# Redesigning a nanobody against an octopus thiol dioxygenase, one variant at a time

Target, 2-aminoethanethiol dioxygenase-like from *Octopus vulgaris*: MSLLQLIGKAAYKCILSSNKKSDFQELKNLFSRVQKSDLNFTACSDYDLDKYRQIFLQIFEDTKIMAFIVILAENARIPLHDHHQMNGFVKIIEGCAKVETFTPVKEGRSPSEIICRRELEGEITSETKSCLTLSPNFGNIHQLSAINGPCAFFDILFPPYESDCLADIWKDIRERIKYRGKIFWGKANIGNFGFEWIDG

Binder, the starting nanobody: DVQLQASGGGSVQAGGSLRLSCVASQNIVPFYLVGWYRQVPGSQRERVALIQFKRTKYAGSVEGRFTISRDNAKNSIYLQMNNLKPEDSAVYYCRAGSYLGYWGQGTQVTVSS

Predicted complex (target, then binder):
């Protein structure tokens, strides 16, 4: 059974057990082993990153799980964003990324502000042994940029439960319709957007 | 800054159809939570439809009649509105994000009896 097949099975196990800690840790261990050879990914240089500053390669998608590779040109960025009510795992497979992750802890002084704790600020490379993780309660707001050349990373997103997590998002958004993060001032870098499918 | 441009509004008779489009600047990633909202003057904005990956959620009043969809290659989201009723008349807005969100300018939908 391939590493990707084991990862898919482990992700479903997390969903079925509602993120039992041992199941989450098993998936983290498997995901941290991913190399670009496991993905039939050769190099960032195979792509026209002068024209397309961000490239998304969808590897797998069903009703629960989305798995994909993101390729960033040097200094291109995934701007600050969140994956509300999702688990996520990110492994750098080529290059280096500057990463910041945050956890919301309470509302700010106005409806448009949220107070967060910074969970990580650092540089992650393809030689980093562990992967980044996020969950509904940890590191769910984040940004990444490619530094010292282009960067590619493998990413998987899935809900922590079998239930429809959009029902929870539906309730939350009703109360936070003009919502934005306020942690540190900075402008999001905007890259060109491209999208390619990879059939399995 | 992220800019969202909504279009496709207009006037239609009850029972008719319209398709709204929302195009994002280069800032939208394919896995963002995106949605459509609407507002009648004097009322609060209400959620109409949300999409994240292949998962969708609709307001009860529009379920079965409206369909939200996404084209990641075009950085766009859509709202197909069928069997329109006068109570669907509103300014429609697109939004990208969850905690961190961006709003489009509205497009007017008017449904005549």
């Amino acid at each position: 059974m391939s590493l990707l097949q084991l990862i898919g099975k482990a992700a479903y196990k997390c969903i079925l057990s509602s993120n039992k800690k041992s199941d989450f840790q098993e998936l983290k261990n498997l995901f941290s082993r991913v190399q670009k050879s496991d993905l039939n990914f050769t190099a960032c240089s195979d792509y026209d990153l002068d024209k397309y500053r961000q490239i998304f390669l969808q590897i797998f998608e069903d009703t629960k799980i989305m798995a994909f590779i993101v390729i960033l040109a040097e200094n291109a960025r995934i701007p600050l964003h969140d994956h509300h009510q999702m688990n996520g795992f990110v492994k750098i497979i080529e290059g280096c990324a500057k990463v910041e992750t945050f956890t919301p802890v309470k509302e700010g002084r106005s409806p448009s502000e949220i107070i967060c704790r910074r969970e990580l600020e650092g540089e992650i490379t393809s030689e980093t042994k562990s992967c980044l993780t996020l969950s509904p309660n940890f590191g769910n707001i984040h940004q990444l940029s490619a530094i010292n050349g282009p960067c590619a990373f493998f990413d998987i997103l899935f809900p922590p439960y079998e239930s429809d997590c959009l029902a929870d998002i539906w309730k939350d958004i009703r109360e936070r319709i003009k919502y934005r993060g306020k942690i540190f001032w900075g402008k999001a870098n905007i890259g060109n957007f491209g999208f390619e499918w990879i059939d399995g | 800054d992220v800019q969202l441009q909504a279009s496709g509004g207009g006037s239609v008779q009850a029972g008719g159809s319209l398709r709204l489009s929302c195009v994002a600047s280069q800032n939208i990633v394919p896995f963002y939570l995106v949605g459509w909202y609407r507002q009648v003057p004097g009322s609060q904005r209400e959620r109409v439809a949300l999409i994240q990956f292949k998962r969708t959620k609709y307001a009860g009043s529009v379920e079965g009649r409206f369909t939200i969809s996404r084209d990641n290659a075009k950085n766009s989201i859509y709202l197909q509105m069928n069997n329109l009723k006068p109570e669907d008349s509103a300014v429609y807005y697109c939004r990208a994000g969850s905690y961190l969100g961006y709003w489009g300018q509205g497009t007017q939908v008017t449904v005549s009896s």

Structures and outcomes here are all computed: a model predicts each interface and ranks it, and nothing has been measured. Residues are numbered sequentially along each chain as shown, not by an antibody scheme.

The nanobody is predicted to meet the target on three surfaces. The first is a greasy patch on the target's strands, including F56, F68, M66 and L157, faced by binder residues F31 and F53. The second is a helix carrying the target's L166, I169 and W170, faced by binder residues L33, R47, L50 and K57. The third is the target loop from L80 to H84, met by the binder's CDR3, mainly S98, Y99 and L100. Charged target residues such as E61 and K64 line the edge near the binder's CDR2.

Each variant below is built on the current lead, which at first is the starting design. Try to answer each question before reading on.

## 1. N to L at position 27

Does N to L at position 27, in the binder's CDR1, raise, lower or preserve binding to the target? It raises it, by prediction, and L27 joins the current lead.

N27 only grazes the target's P79. L27 settles against the target's Q54, F56 and V70, and its backbone hydrogen-bonds to Q54. The pose shifts: V2 now meets P79, and the side chain of Y102 bonds to the backbone of L80, while V29 loses F56 and F31 loses L157. The likely reason is that a greasy side chain suits F56 and V70 better than a polar one.

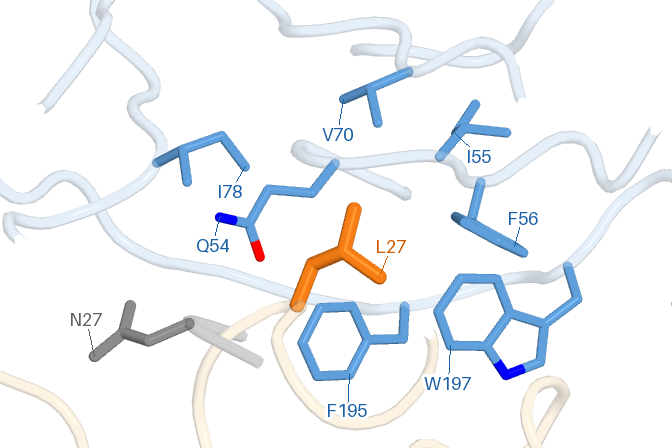
N to L at position 27, with the old side chain gray, the new one orange and target residues including Q54, F56 and V70 blue; the old binder is laid onto the new pose. The close-ups each come from a single predicted structure, whose polar contacts are dashed; the text goes by what most predictions agree on, which may be fewer bonds.

## 2. Q to M at position 26, with T to W at position 56

How do Q to M at position 26 and T to W at position 56 rate together as a change to binding? Neutral, most likely, so the current lead stays as it is.

In CDR1, Q26 hydrogen-bonds to the target's Q54 and touches P79; M26 gives up that bond and lies against R77 and P79. In CDR2, T56 grazes the target's L166, and W56 finds no lasting contact at all. Elsewhere, K54 gains a side-chain bond to the backbone of E61. Perhaps the small gains offset the lost bond, but the pair cannot be separated.

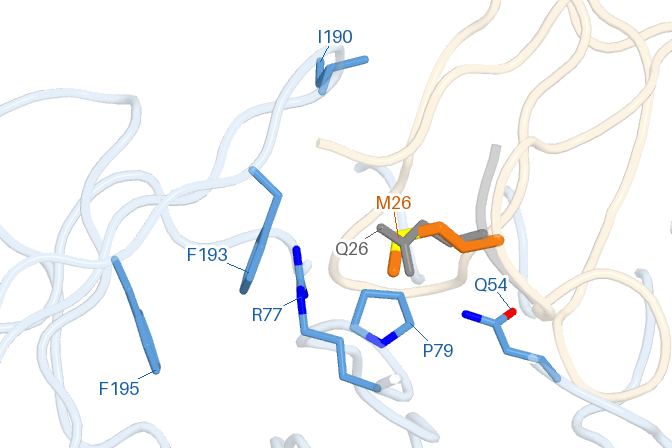
Q to M at position 26, with target residues including Q54, R77 and P79.

## 3. L to F at position 33, with G to N at position 101

Do L to F at position 33 and G to N at position 101 make the binder stickier? No, far less sticky, according to the model, and the current lead is unchanged.

L33, in CDR1, rests against I169 on the target's helix. G101, in CDR3, has no steady target contact. With both mutations in place, the model finds no placement it trusts, so there are no new contacts to interpret. Both new side chains are bulkier than the old ones, which may be the trouble, though the variant cannot say which one matters.

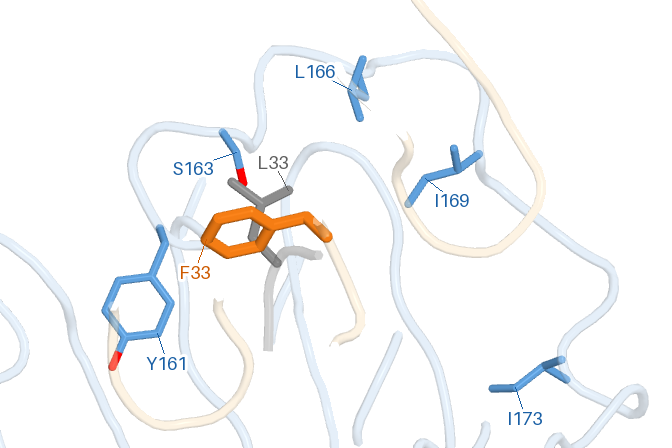
L to F at position 33, with target residues including L166, I169 and I173.

## 4. L to I at position 33

Is L to I at position 33 likely to be harmful to binding? No, likely neutral, so the current lead keeps L33.

L33 touches the target's I169; I33 touches both I169 and L166. Elsewhere, R55 picks up a side-chain bond to the backbone of S163, and L100 meets H81. Leucine and isoleucine are equally greasy and almost the same size, which probably explains why the predicted binding hardly moves.

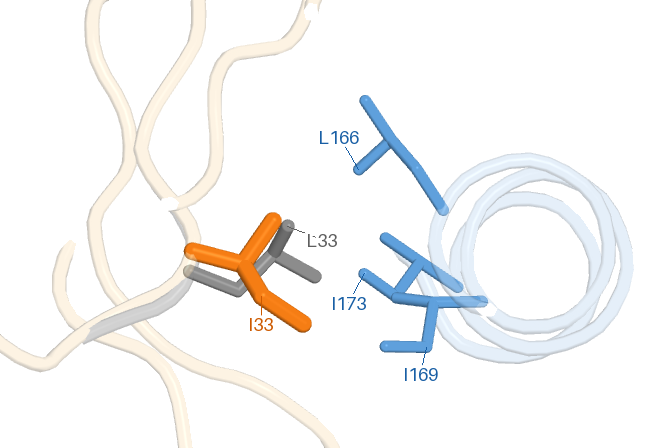
L to I at position 33, with target residues L166, I169 and I173.

## 5. T to P at position 56

Does T to P at position 56, in CDR2, raise, lower or preserve binding? It lowers it, the model predicts, and T56 stays in the current lead.

T56 does little directly, only grazing the target's L166, and P56 does not touch the target steadily. The larger changes are elsewhere: V2 loses P79, F31 loses I78, and R47 loses its side-chain bond to the backbone of W170. The drop probably comes from these distant losses rather than from the threonine's own slight contact.

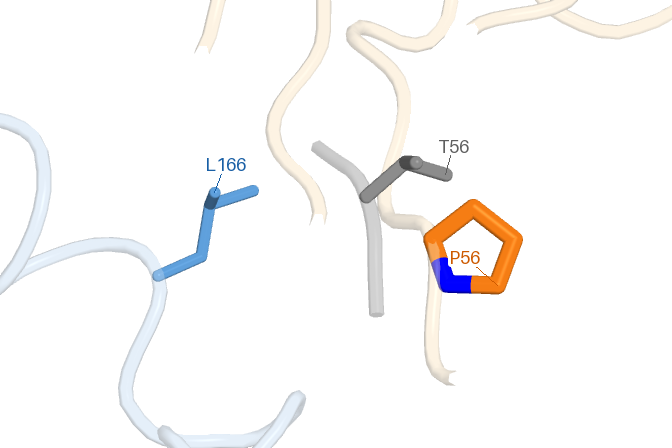
T to P at position 56, with target residue L166.

## 6. G to R at position 101

How does G to R at position 101, in CDR3, rate as a change to binding? Harmful, most likely, and by a large margin, so the current lead keeps G101.

G101 makes no steady contact with the target, so no lost interaction explains the fall. With R101 the model cannot settle on a trustworthy pose. A long, charged side chain now sits where there was none, and its size may be more than this spot can take.

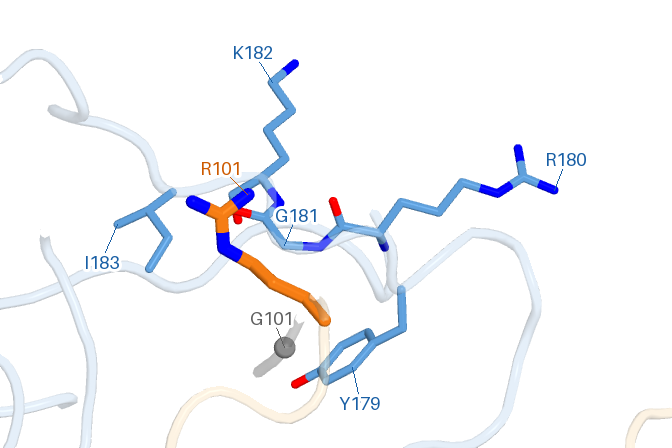
G to R at position 101, with target residues including Y179, R180 and K182; the variant is laid onto the earlier design's pose.

## 7. F to L at position 53, with K to N at position 54

Do F to L at position 53 and K to N at position 54, both in CDR2, make the binder stickier? No, it is predicted to be far less sticky, and the current lead stands.

F53 reaches the target's E61, K64, I65, M66, M86 and L157; L53 keeps only E61 and M66. K54 lies along E61, D62 and T63, while N54 hydrogen-bonds to Q58 instead. The binder also adopts a different pose. Leucine is smaller than phenylalanine, and asparagine lacks the positive charge that suits E61 and D62, so either change could contribute.

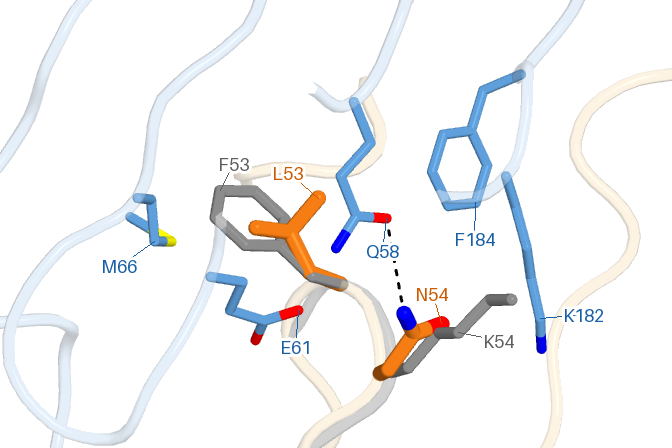
F to L at position 53 and K to N at position 54, with target residues including Q58, E61 and M66; the old binder is laid onto the new pose.

## 8. L to V at position 27

Is L to V at position 27 likely to be harmful to binding? Yes, likely harmful, so L27 remains in the current lead.

L27 touches the target's Q54, F56 and V70, and its backbone bonds to Q54. V27 loses all of this and merely brushes W185. The pose shifts, and R47 lets go of W170. Q52 and F53 gain contacts around P160 and Y161, but these do not appear to compensate. Valine is greasy too, but shorter, which may leave it unable to fill the same space.

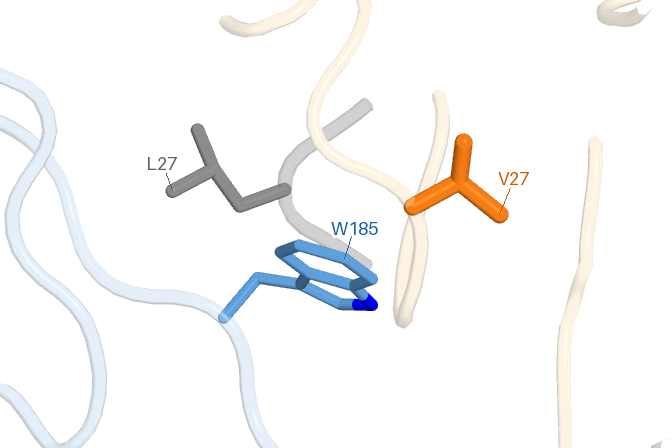
L to V at position 27, with target residue W185; the old binder is laid onto the new pose.

## 9. L to G at position 50

Does L to G at position 50, in CDR2, raise, lower or preserve binding? It lowers it, by prediction, and the current lead keeps L50.

L50 lies against the target's W170, and G50 touches nothing steadily. The pose shifts: R47 loses its bond to the backbone of W170 and R55 loses T63, while F31 regains L157 and L33 meets Y161. Glycine has no side chain to offer the large, greasy tryptophan, which is the probable cause.

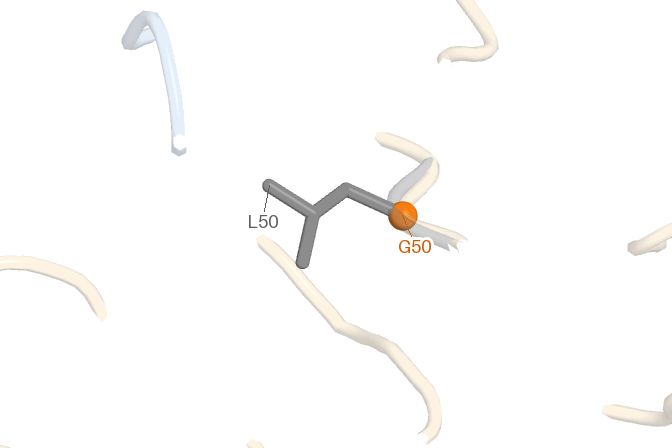
L to G at position 50, with the old binder laid onto the new pose; no target residue is close enough to be drawn.

## 10. L to N at position 50, with F to M at position 53

How do L to N at position 50 and F to M at position 53 rate together? Harmful, most likely, and severely so; the current lead does not change.

N50 trades the target's W170 for a glancing touch on S163. M53 keeps only M66 out of the six target residues that F53 reaches. The pose shifts, and R47 loses W170 as well. A polar side chain is a poor match for W170, and methionine lacks the aromatic ring of F53, but the two effects cannot be told apart here.

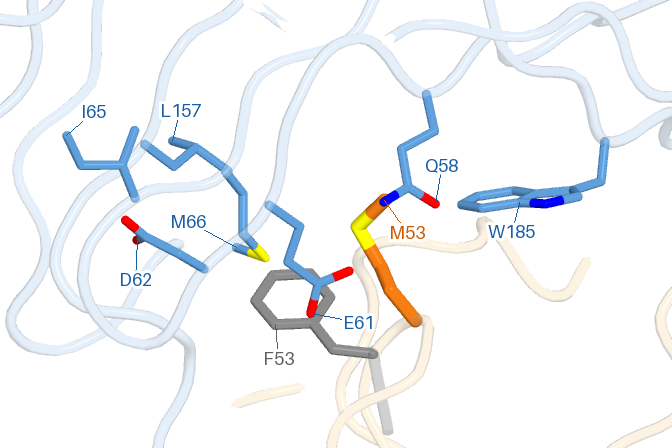
F to M at position 53, with target residues including E61, M66 and L157.

## 11. L to N at position 27, with K to A at position 54

Do L to N at position 27 and K to A at position 54 make the binder stickier? No, far less sticky in the model's estimate, so both L27 and K54 stay in the current lead.

The first mutation simply restores the original N27, giving up the greasy contact with F56 and V70. The second removes the side chain that lies along the target's E61, D62 and T63. No reliable pose emerges. Since the starting design already had N27 and was not this poor, the loss of the lysine's positive charge probably adds to the damage.

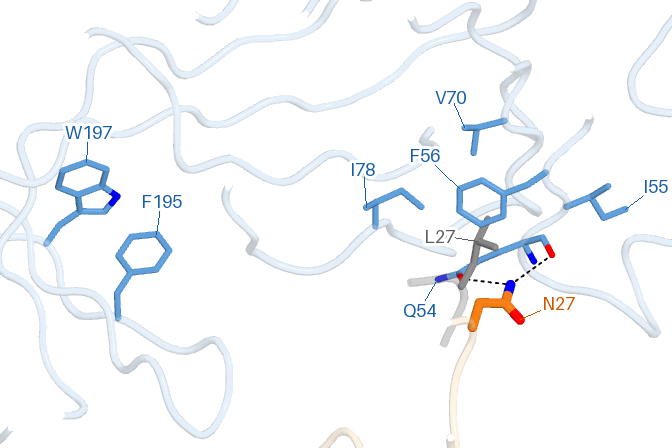
L to N at position 27, with target residues including Q54, F56 and V70.

## 12. Y to F at position 32

Is Y to F at position 32, in CDR1, likely to be harmful to binding? Yes, likely harmful, and the current lead keeps Y32.

Y32 both touches and hydrogen-bonds to the target's H81. F32 still touches H81 but cannot form the bond. The pose shifts, costing F53 its contacts with K64 and I65 and F31 its contact with I78, despite new contacts to L157, Y161 and P160. The mutation removes only a hydroxyl group, so a polar group may be what suits this spot beside H81.

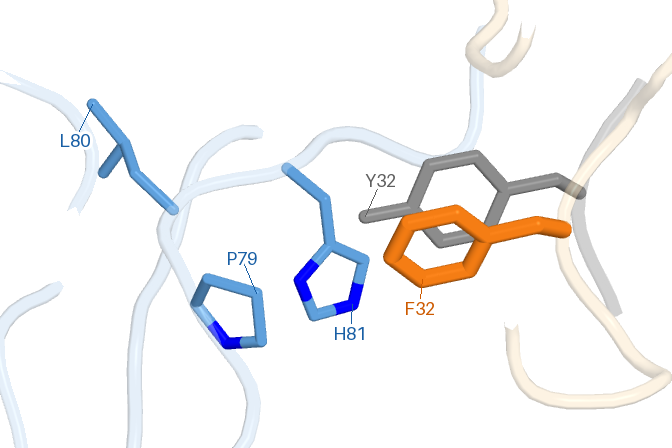
Y to F at position 32, with target residues P79, L80 and H81.

## 13. R to S at position 55, with L to T at position 100

Do R to S at position 55 and L to T at position 100 raise, lower or preserve binding? They raise it, by prediction, and both join the current lead.

In CDR2, R55 bonds through its side chain to the backbone of T63 and touches T63 and L166. The shorter S55 keeps the bond. In CDR3, L100 has a backbone bond to D82 and rests against Y179; T100 only skims D82, Y179 and G181. R47 gains contact with R174, a like-charged neighbor, and Y37 meets I173. These contacts do not clearly explain the gain, and the two mutations share the credit.

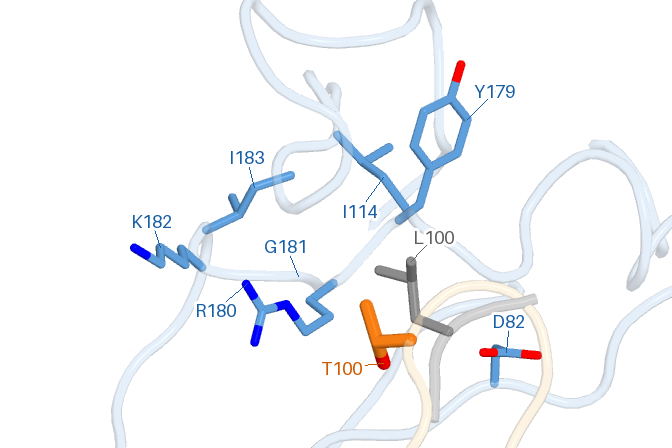
L to T at position 100, with target residues including D82, Y179 and G181.

## 14. F to R at position 31, with F to D at position 53

How do F to R at position 31 and F to D at position 53 rate together? Harmful, most likely, and strongly so; the current lead keeps both phenylalanines.

F31 sits against the target's F56, F68, I78 and H83, with a backbone bond to H83. F53 reaches M66, M86 and L157, among others. With both replaced, the model offers no dependable pose. Placing charges against such greasy surroundings is the likely fault, though neither mutation is tested alone.

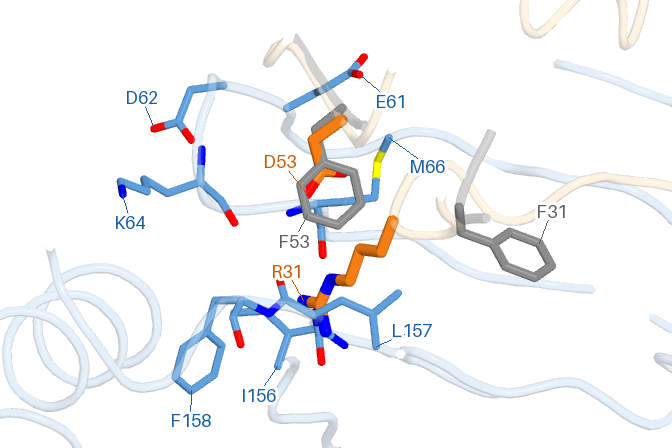
F to R at position 31 and F to D at position 53, with target residues including M66, L157 and F158; the variant is laid onto the earlier design's pose.

## 15. Y to S at position 32

Does Y to S at position 32 make the binder stickier? Yes, it is predicted to be stickier, and S32 joins the current lead.

Y32 touches and hydrogen-bonds to the target's H81, whereas S32 only skims H81 and D82. The gains are in CDR3: the backbone of S98 bonds to D82, its side chain bonds to H84, and T100 meets H81. Serine is smaller than tyrosine yet still polar, which may free CDR3 to engage the loop while keeping a hydroxyl group near H81.

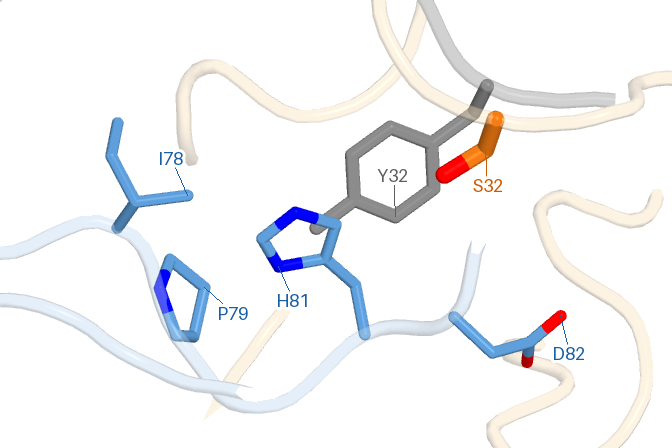
Y to S at position 32, with target residues I78, P79, H81 and D82.

## 16. L to M at position 27, with R to F at position 95

Are L to M at position 27 and R to F at position 95 likely to be harmful to binding? Yes, likely very harmful, and the current lead is kept.

M27 looks like a fair substitute: its backbone still bonds to Q54, and it touches Q54, I55, F56 and V70. R95, at the base of CDR3, grazes the target's I173 and R176, while F95 rests on I173. Yet R70 loses its salt bridge with E61, and N72 its hydrogen bond to Q58. Those losses may matter, but the local contacts do not account for so large a fall.

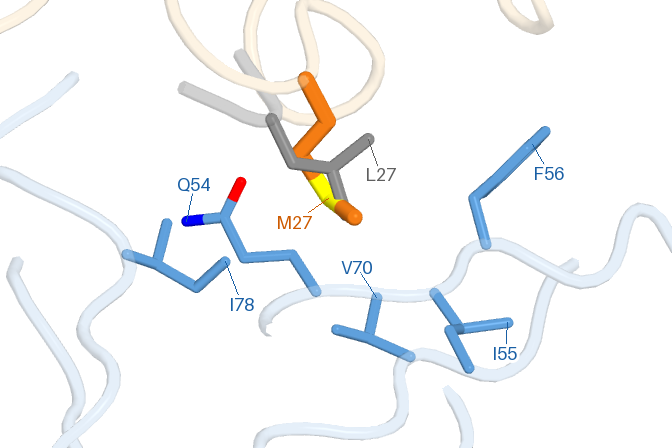
L to M at position 27, with target residues Q54, I55, F56, V70 and I78.

## 17. Y to R at position 102

Does Y to R at position 102, in CDR3, raise, lower or preserve binding? It lowers it a great deal, the model predicts, so Y102 stays.

The side chain of Y102 bonds to the backbone of the target's L80. R102 makes no steady contact. The pose shifts, and CDR1 suffers: Q26 and L27 both lose their bonds to Q54, and V2 loses P79. S98 gains a bond to D82, which seems too little to make up for it. Losing the tyrosine's anchor at L80 is the probable cause.

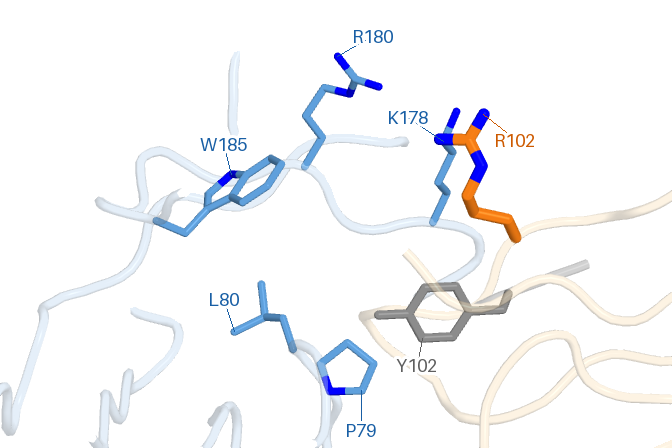
Y to R at position 102, with target residues including P79, L80 and R180.

## 18. F to Y at position 53, with Y to D at position 102

How do F to Y at position 53 and Y to D at position 102 rate together? Harmful, most likely, by a wide margin, and the current lead stands.

Y53 keeps E61, K64, M66 and M86 and adds a side-chain bond to the backbone of D62, but loses I65 and L157. D102 loses the bond to L80 and touches nothing steadily. The pose shifts, and V2 and Q26 lose their contacts with P79 and Q54. The missing bond to L80 may weigh more than the milder change at 53, but this pair does not prove it.

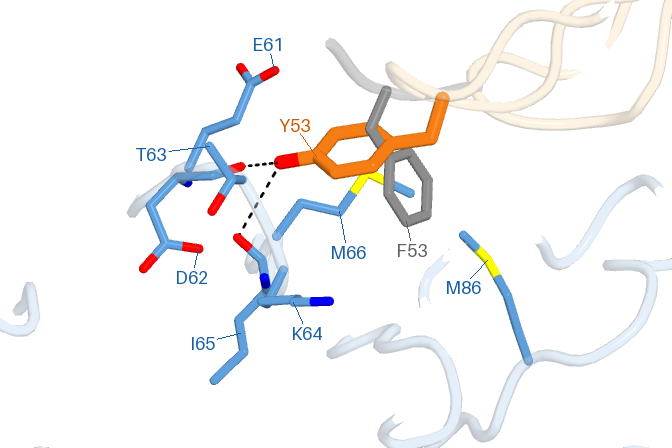
F to Y at position 53, with target residues including E61, D62, M66 and M86.

## The overall best design

The best design carries four mutations: N to L at 27, Y to S at 32, R to S at 55 and L to T at 100. It is predicted to bind far better than the starting nanobody, through an interface the model places with confidence.

Binder, the final nanobody: DVQLQASGGGSVQAGGSLRLSCVASQLIVPFSLVGWYRQVPGSQRERVALIQFKSTKYAGSVEGRFTISRDNAKNSIYLQMNNLKPEDSAVYYCRAGSYTGYWGQGTQVTVSS

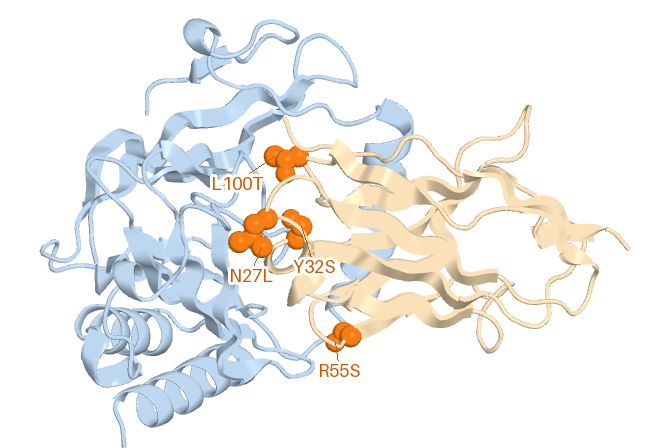
The whole final complex, with the target pale blue, the binder pale orange and the side chains that differ from the start shown as orange spheres.

## What this target wants from a binder

The predictions favor greasy side chains against the target's greasy strands. Position 27 does best with leucine: asparagine and valine are less favorable, and methionine fails in company with another mutation. F31 and F53 fill the patch around F56, F68, M66 and L157. Every change at 53 goes badly, but always alongside a second mutation, so keeping phenylalanine there is prudent rather than proven. Charge at 31 and 53 is best avoided.

Against the helix, position 50 wants a greasy side chain to meet W170. Position 33 accepts leucine or isoleucine, while phenylalanine is suspect, having been tried only with a second mutation.

Along the charged edge, K54 suits the acidic E61 and D62, and both variants that remove it do poorly, each with another change present. Serine at 55 keeps the bond to T63. Proline at 56 is best avoided.

Facing the loop from L80 to H84, small polar side chains look favorable: serine at 32 and, with credit shared with position 55, threonine at 100. Phenylalanine at 32 is disfavored. Y102 appears to be an anchor worth keeping for its bond to L80, and G101 is best left small. S98 and Y99, never varied here, also hold this loop in the final model and are sensible to preserve.